Researcher: The target is a DUF1795 domain-containing protein from Serratia, and the binder is a 65-residue minibinder. Here are the two starting sequences.

Target: MNNITYRMNEGKISIPENWRDDSMQVFVVPDDSGVNLVINRTPVPVGLDCEAYYAETLEQFQNSLPGFKELARNQIPLDGAQAQTLEYRWKSPEGEMHQYVVMQVRQALLLTFTVTSPNALAESQRDYFQQIIQSFSAE

Starting binder: ERERERGERKELRLKLPMPTVKGEPYVYDLPFEYVEGDPVLAGFIRLVIVQIVSAYLAALYKAQQ

The two are predicted to dock like this:
Amino acid sequence: MNNITYRMNEGKISIPENWRDDSMQVFVVPDDSGVNLVINRTPVPVGLDCEAYYAETLEQFQNSLPGFKELARNQIPLDGAQAQTLEYRWKSPEGEMHQYVVMQVRQALLLTFTVTSPNALAESQRDYFQQIIQSFSAE
Amino acid sequence: ERERERGERKELRLKLPMPTVKGEPYVYDLPFEYVEGDPVLAGFIRLVIVQIVSAYLAALYKAQQ
Repeated sequence: MNNITYRMNEGKISIPENWRDDSMQVFVVPDDSGVNLVINRTPVPVGLDCEAYYAETLEQFQNSLPGFKELARNQIPLDGAQAQTLEYRWKSPEGEMHQYVVMQVRQALLLTFTVTSPNALAESQRDYFQQIIQSFSAE
Repeated sequence: ERERERGERKELRLKLPMPTVKGEPYVYDLPFEYVEGDPVLAGFIRLVIVQIVSAYLAALYKAQQ
């Protein structure tokens, strides 16, 4: 059993290679706006109908997020396949939030990229974050 | 902040202290019926929590300025 080198901002740590990496990444825009990008992974069922799973995900957001209001949904290319986008607003206790989500089922995982703004996202901001997300490439 | 019932219908409640709002923690009532050992349900719960946490972080980072 071998270890891998896991690299972080502060340095590196040796992790057994058979441990599951269930990481979440958070990146913060350095302009005092509060805008951030969160990358997350969740396991998905075998034999998955991707379109049905995306629709179910939307339903769960709509049912769980107070004041949910869908603005758009589309498909975009991501790493050589289609990804589903979802854009919406909802009323958090801290104020209305604007979220732009790109999600893609990859084998047994749903990979999600969530951009969150405590203000409305301008179209140019959304396009900028989409370009960053679309730089994703699996190795 | 999860409550689990053996097939009974209970809402999952998530309590969050607010970064800019004083007083009691806010309570999200998430409309999931708990079914023990359901990995699909667990995945959706995590997805919803991530969206809520991302909004919490947006508020936190804005308030730090």

Which part of the target is in play?

Modeller: A mixed surface. Its strands offer Val26, Val28, Trp90, Met97 and Leu110, its helices offer Tyr53, Phe61 and Ser64, and its loops add Pro45, Pro93 and Pro118. Acidic residues sit around this surface: Asp22, Asp32, Glu56, Glu59 and Glu94. The binder covers it with one long helix, a strand and some loop. All structures and binding changes discussed here come from a computational model; none is an experimental observation.

Researcher: Start with p.Val48Lys. Val48 is on the binder's helix, against the target's Gln60, Phe61 and Ser64. Is the mutation predicted to disrupt association with the target?

Modeller: No, association is predicted to be promoted, by a plain margin, so Lys48 joins the template. Lys48 hydrogen-bonds to the target's Ser64. A likely reason is that a long polar side chain suits this partly polar patch.

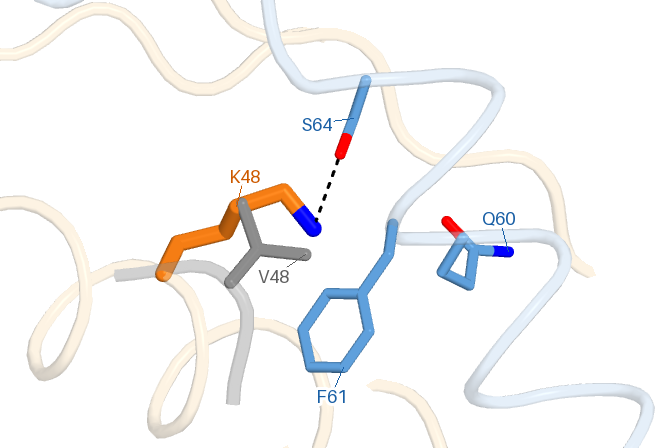
Close-up of p.Val48Lys, with the old side chain in gray, the new one in orange and the target's Gln60, Phe61 and Ser64 in blue. In every panel, a dashed line is a polar contact in that particular model; the description keeps to bonds found in a majority of the models.

Researcher: Next, p.Lys48Glu/p.Tyr61Trp. Lys48 holds that hydrogen bond to Ser64, and Tyr61, further along the helix, lies against the target's Val28. What is the impact on predicted binding strength?

Modeller: Predicted binding strength decreases by a large margin, and the template stays as it is. The model finds no reliable placement for this mutant, so there are no new contacts to read. Reversing the charge at 48 or enlarging the ring at 61 could each be to blame; the pair doesn't say which.

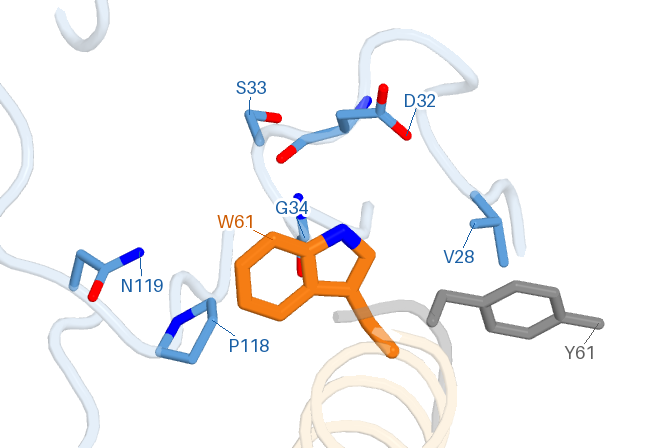
Close-up of p.Tyr61Trp beside the target's Val28, Asp32, Ser33, Gly34, Pro118 and Asn119.

Researcher: Then p.Val50Trp/p.Ala55Trp, both on the helix. Val50 touches the target's Met24, Val38 and Asn40, and Ala55 touches Met97. Is this a neutral change as far as predicted binding goes?

Modeller: No, it's predicted to be strongly detrimental. The template is unchanged. The mutant's position on the target is too uncertain to describe. Two small side chains become very large ones, so crowding is a fair inference, though the mutations aren't separated.

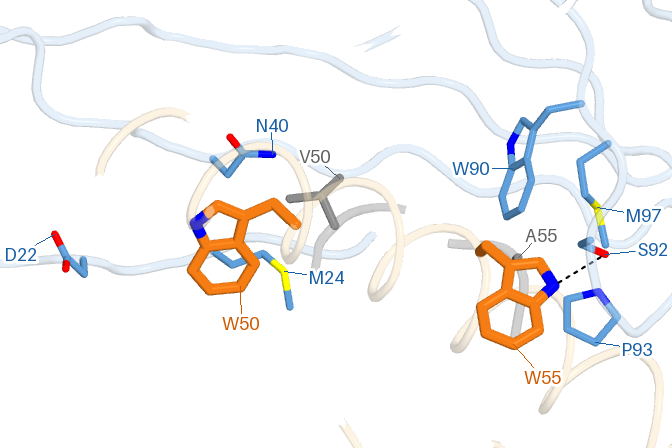
Close-up of p.Val50Trp and p.Ala55Trp with the target's Asp22, Met24, Asn40, Trp90, Ser92, Pro93 and Met97.

Researcher: Consider p.Val21Tyr/p.Tyr34Asn. Val21 is in a loop, where its backbone hydrogen-bonds to the target's Glu94 and its side chain rests there too. Tyr34, on the second strand, only grazes Gln60. Does the pair hurt predicted binding?

Modeller: Yes, it hurts predicted binding badly, and the template stands. No trustworthy arrangement emerges, so the contacts can't explain the drop. Tyr21 is much bulkier than valine and may disturb the loop, but Asn34 could equally contribute.

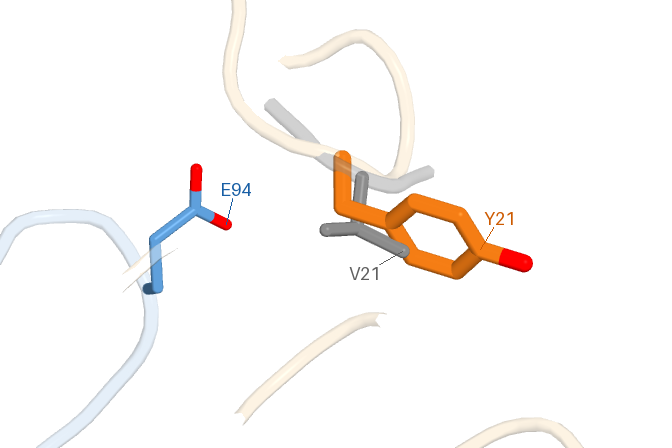
Close-up of p.Val21Tyr next to the target's Glu94.

Researcher: I need a binder at least as good as the template. Val40, at the start of the helix, packs on the target's Pro45 and Tyr53. Is the p.Val40Tyr mutant predicted to clear that bar?

Modeller: No, it falls plainly short in the prediction, so Val40 stays. Tyr40 keeps both neighbours and adds the target's Leu48. More contact with a weaker predicted result means the contact list doesn't explain the loss; the extra bulk may simply fit poorly.

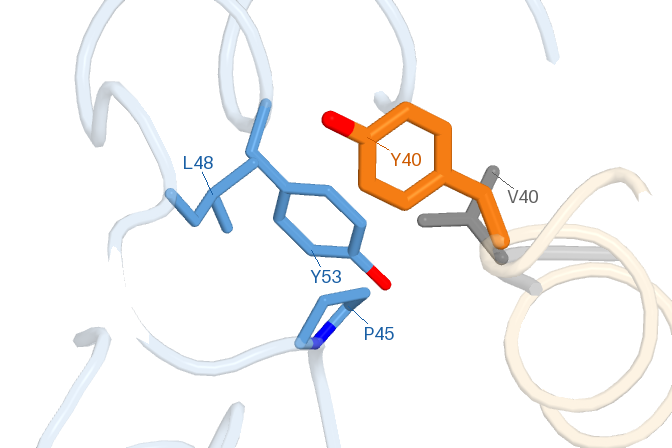
Close-up of p.Val40Tyr with the target's Pro45, Leu48 and Tyr53.

Researcher: Now p.Arg9Glu/p.Ala58Ile. Arg9 is a loop residue passing near the target's Glu59, and Ala58 is a helix residue against Met97 and Pro118. Is the pair predicted to disrupt association?

Modeller: Yes, association is predicted to be severely disrupted, and neither mutation is kept. The model can't settle how this mutant sits. Glu9 would bring a negative charge towards the negative Glu59, which is one plausible cause; the larger Ile58 is another.

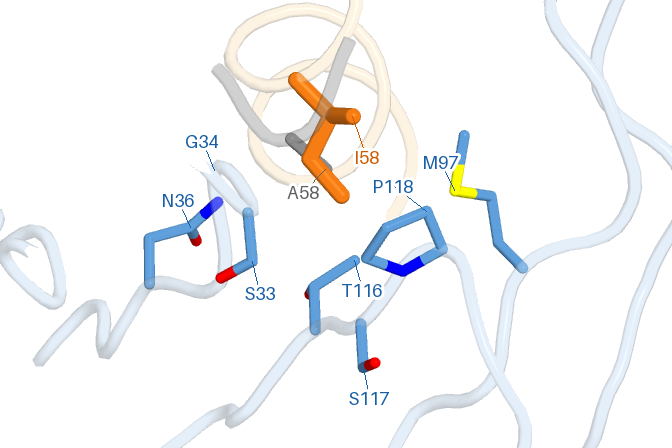
Close-up of p.Ala58Ile with the target's Ser33, Gly34, Asn36, Met97, Thr116, Ser117 and Pro118.

Researcher: Take p.Arg46Lys, on the helix. Arg46 forms a salt bridge with the target's Asp22, hydrogen-bonds to Asn40 and to the backbone of Asp22 and Ser23, and packs on Thr42. How does predicted binding strength change?

Modeller: It decreases plainly, so the template keeps Arg46. Lys46 retains the salt bridge and the Asn40 hydrogen bond, and its side chain now reaches the backbone of the target's Arg41 instead of Asp22 and Ser23. Elsewhere, binder Val21 loses its contacts with Glu94. With the charge pairing intact, the contacts give no clear reason for the drop.

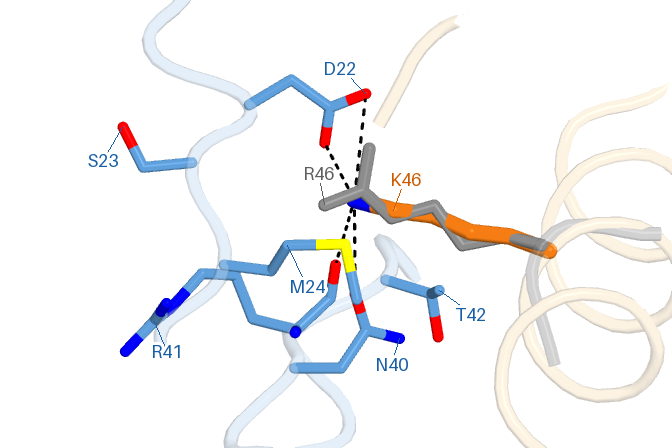
Close-up of p.Arg46Lys with the target's Asp22, Ser23, Met24, Asn40, Arg41 and Thr42.

Researcher: Next is p.Leu30Gln/p.Tyr61Leu. Leu30, on the second strand, brushes the target's Ser64 and Pro66; Tyr61 packs on Val28. Is this predicted to be neutral for binding?

Modeller: No, it's predicted to be detrimental, and by a lot. The template is untouched. Gln30 has only loose contact with Ser64 and Leu65, while Leu61 still meets Val28. The pair gives up a greasy side chain at 30 and an aromatic ring at 61; either loss may matter.

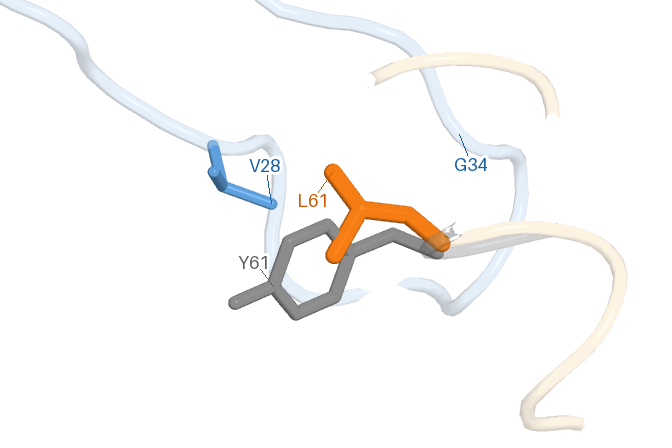
Close-up of p.Tyr61Leu with the target's Val28 and Gly34.

Researcher: What about p.Phe44Met/p.Lys62Arg, both on the helix? Phe44 packs on the target's Glu56 and Gln60, and Lys62 on Pro118. Does the pair hurt predicted binding?

Modeller: Yes, the prediction is plainly worse, and the template remains. Met44 touches Tyr53, Glu56, Thr57 and Gln60, and Arg62 keeps Pro118 while its side chain hydrogen-bonds to the backbone of Glu94. On paper that is more contact, so the list doesn't account for the loss. The missing aromatic ring at 44 is only a possible factor.

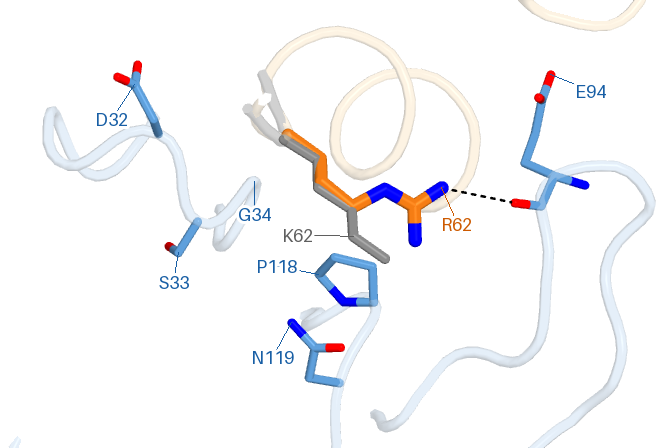
Close-up of p.Lys62Arg with the target's Asp32, Ser33, Gly34, Glu94, Pro118 and Asn119.

Researcher: Back to position 46, with p.Arg46Phe. That replaces the arginine that pairs with Asp22 and bonds to Asn40. I need a binder at least as good as the template; is this mutant predicted to clear the bar?

Modeller: Yes, it roughly matches the template in the prediction, but without a gain Arg46 stays. Phe46 packs on the target's Asn40 and Thr42 and has no salt bridge. Binder Val50 also loses its neighbours, while Lys48 gains a hydrogen bond to the backbone of Phe61. Perhaps the ring's packing offsets the lost polar contacts.

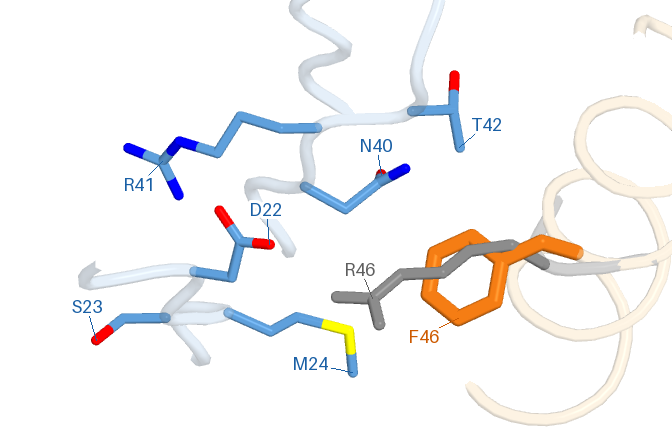
Close-up of p.Arg46Phe with the target's Asp22, Ser23, Met24, Asn40, Arg41 and Thr42.

Researcher: Then p.Pro39Glu/p.Ala58Phe. Pro39, in the loop before the helix, packs on the target's Pro45, and Ala58 sits against Met97 and Pro118. Is association predicted to be disrupted?

Modeller: Yes, heavily, and the template carries on unchanged. The predicted placement is too unsure to yield contacts. Phe58 is far larger than alanine and may not fit, but a charged residue at 39 in place of proline is also suspect.

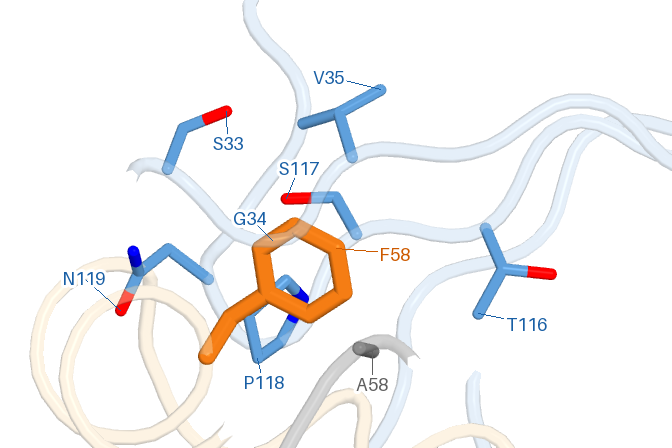
Close-up of p.Ala58Phe, laid onto the earlier design's pose, with the target's Ser33, Gly34, Val35, Thr116, Ser117, Pro118 and Asn119.

Researcher: Now p.Val50Pro alone. Val50 is mid-helix, touching the target's Met24, Val38 and Asn40. What is the effect on predicted binding strength?

Modeller: A large predicted decrease, so Val50 stays. Pro50 still meets Met24 and Asn40 but loses Val38, and binder residues Pro39, Phe44 and Arg46 each lose a contact. Proline is a poor fit inside a helix, which probably disturbs the element carrying most of the interface.

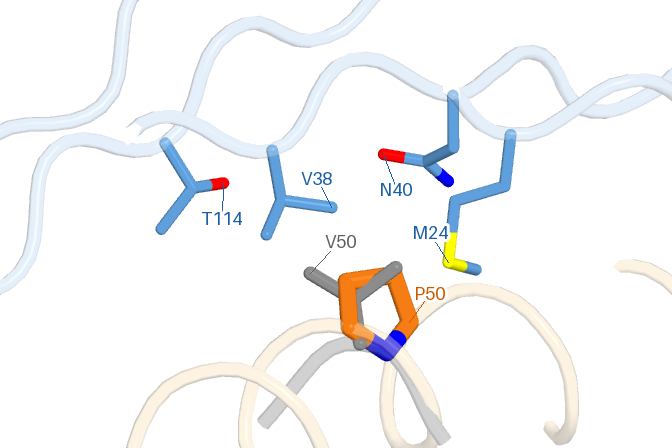
Close-up of p.Val50Pro with the target's Met24, Val38, Asn40 and Thr114.

Researcher: The same position appears in p.Gly43Met/p.Val50Tyr. Gly43, also on the helix, is only loosely near the target's Thr42; Val50 has the contacts just described. Is this predicted to be neutral?

Modeller: No, the prediction is strongly detrimental, and the template holds. The model commits to no dependable pose. Both mutations add considerable bulk facing the target, so crowding is the simplest guess, with no way to apportion it.

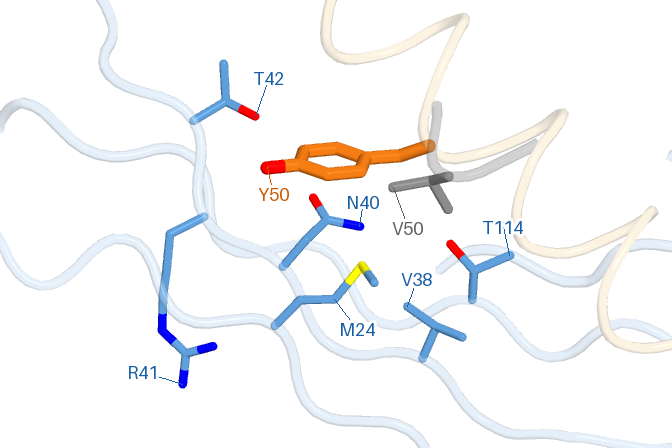
Close-up of p.Val50Tyr with the target's Met24, Val38, Asn40, Arg41, Thr42 and Thr114.

Researcher: Try the small change p.Ala58Ser, where alanine packs on the target's Met97 and Pro118. Does it hurt predicted binding?

Modeller: Yes, plainly, so Ala58 is retained. The Ser58 side chain hydrogen-bonds to the backbone of the target's Gly34 and keeps Met97, but loses Pro118. A polar group at a largely nonpolar contact may cost more than the new hydrogen bond returns.

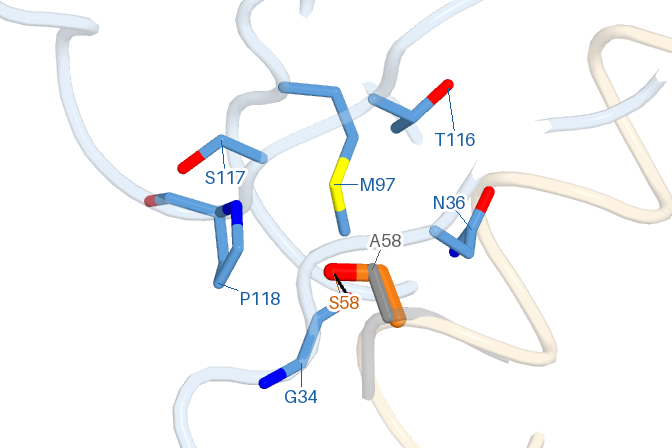
Close-up of p.Ala58Ser with the target's Gly34, Asn36, Met97, Thr116, Ser117 and Pro118.

Researcher: On the second strand, p.Pro31Lys/p.Glu33Leu. Pro31 packs on the target's Ser64. The backbone of Glu33 hydrogen-bonds to Gln60, but its side chain lies close to Glu59, another negative charge. Does this mutant clear the template's bar in the prediction?

Modeller: Yes, and it plainly surpasses it, so Lys31 and Leu33 both enter the template. The backbone of Lys31 hydrogen-bonds to Ser64, and that of Leu33 keeps its bond to Gln60. Removing the clash of like charges at Glu59 is a likely contributor, though the two mutations aren't tested apart.

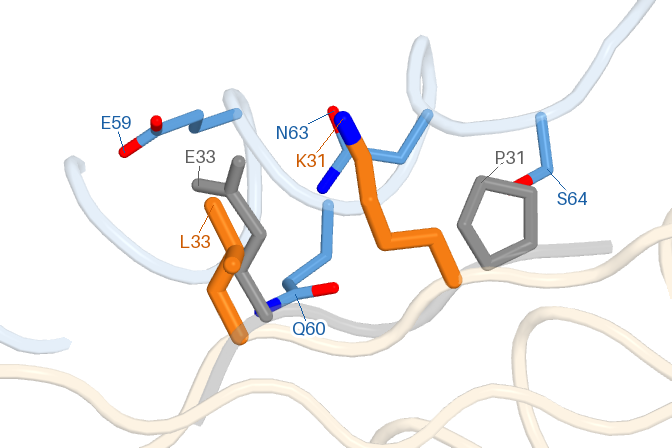
Close-up of p.Pro31Lys and p.Glu33Leu with the target's Glu59, Gln60, Asn63 and Ser64.

Researcher: Next, p.Lys48Val/p.Val53Lys, on the helix. The Lys48 side chain now hydrogen-bonds to the backbone of the target's Gln60, Phe61 and Asn63; Val53 has no steady target contact. Is association predicted to be disrupted?

Modeller: No, it's predicted to be promoted, again plainly, and both mutations are carried forward. Val48 packs on Phe61 and Ser64, while Lys53 still has no steady contact with the target. Binder Lys31 gains Asn63, though Arg46 loses its bonds to Asn40 and to the backbone of Asp22. Lysine may simply suit a position that doesn't face the target, but the pair leaves the credit open.

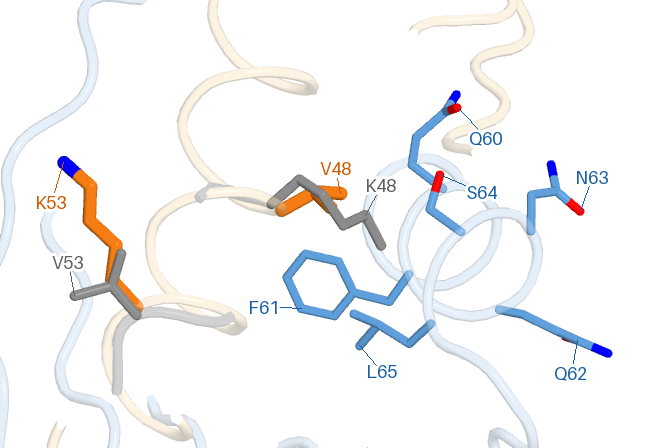
Close-up of p.Lys48Val and p.Val53Lys with the target's Gln60, Phe61, Gln62, Asn63, Ser64 and Leu65.

Researcher: Then p.Tyr28Trp/p.Lys62Glu. Tyr28, on the second strand, packs on the target's Pro66, Trp90 and Pro93; Lys62, near the helix end, packs on Ser33. What happens to predicted binding strength?

Modeller: It decreases by a large margin, and the template is kept. Trp28 holds all three neighbours, and Glu62 touches Ser33 and Pro118. Binder Thr20 loses Pro93 and Glu94, and Leu30 loses Ser64. Glu62 puts a negative charge near the target's Asp32, a possible cause, but Trp28 isn't cleared.

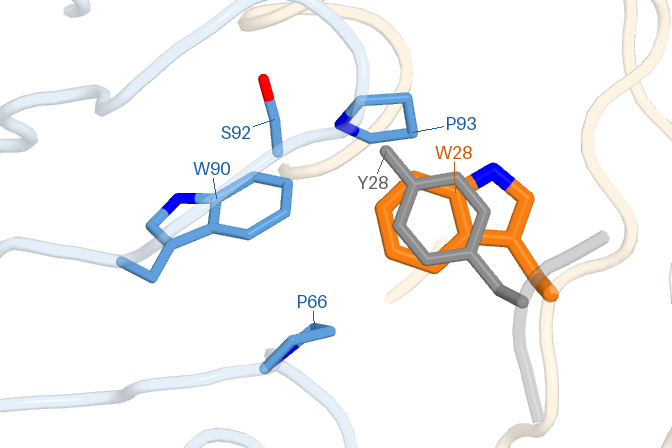
Close-up of p.Tyr28Trp with the target's Pro66, Trp90, Ser92 and Pro93.

Researcher: And p.Arg9Glu/p.Thr20Phe, both in loops? Arg9 now forms a salt bridge with the target's Glu59, and Thr20 packs on Pro93 and Glu94. Is the pair predicted to be neutral?

Modeller: No, it's predicted to be strongly detrimental, so neither is adopted. Glu9 has no steady target contact, Phe20 keeps only Pro93, and Lys31 loses Asn63. Swapping an attractive charge pair for a repulsive one is a reasonable explanation, with Phe20 as a possible accomplice.

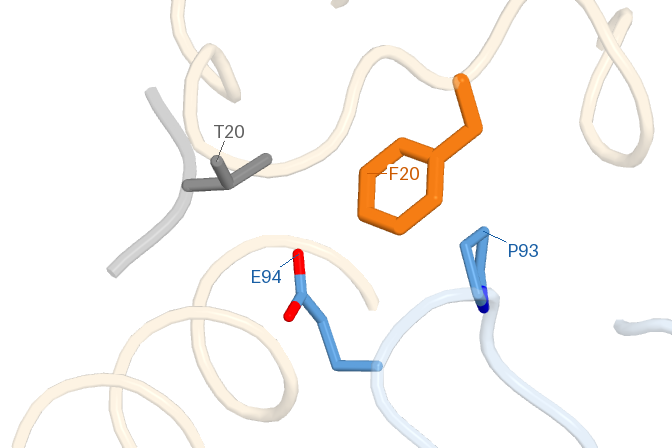
Close-up of p.Thr20Phe, with the old binder laid onto the new pose, beside the target's Pro93 and Glu94.

Researcher: Which design is best overall, and how does it differ from the start?

Modeller: The template after p.Lys48Val/p.Val53Lys. It differs from the start by p.Pro31Lys/p.Glu33Leu/p.Val53Lys, with position 48 back to valine, and its predicted binding is far better than the start's.

Final binder: ERERERGERKELRLKLPMPTVKGEPYVYDLKFLYVEGDPVLAGFIRLVIVQIKSAYLAALYKAQQ

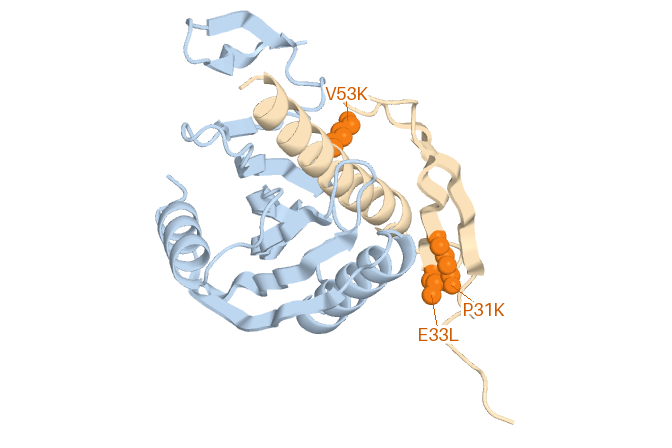
The whole final complex, with the target in pale blue, the binder in pale orange and the side chains that differ from the start as orange spheres.

Researcher: So what does this target want from a binder?

Modeller: The predictions favor a helix with a nonpolar face. Leu47 meets the target's Phe61 and Leu110, Ile52 meets Leu65 and Trp90, and Ala55 meets Trp90 and Met97. Gln51 adds hydrogen bonds to Tyr88, Thr114 and the backbone of Gln99. Leu47, Gln51 and Ile52 are never varied here, so their importance is inferred from contacts alone.

Fit matters along that helix. Position 58 favors small and nonpolar: serine alone lowers the prediction, and larger residues appear only in failing pairs. Position 50 favors valine; proline alone is very costly, and the aromatic replacements fail alongside other mutations. Valine also beats tyrosine at 40. Position 46 accepts arginine or phenylalanine about equally, but not lysine. Position 48 works with lysine or valine, depending on the surrounding design.

On the second strand, Tyr28 covers Pro66, Trp90 and Pro93, while the backbones of residues 31 and 33 bond to Ser64 and Gln60. Lysine at 31 with leucine at 33 is favored as a pair.

For charge, the predictions favor a positive residue at 9, facing Glu59, and advise against acids near the target's own acidic residues. That advice keeps some doubt, because every acidic mutation here arrives with a partner.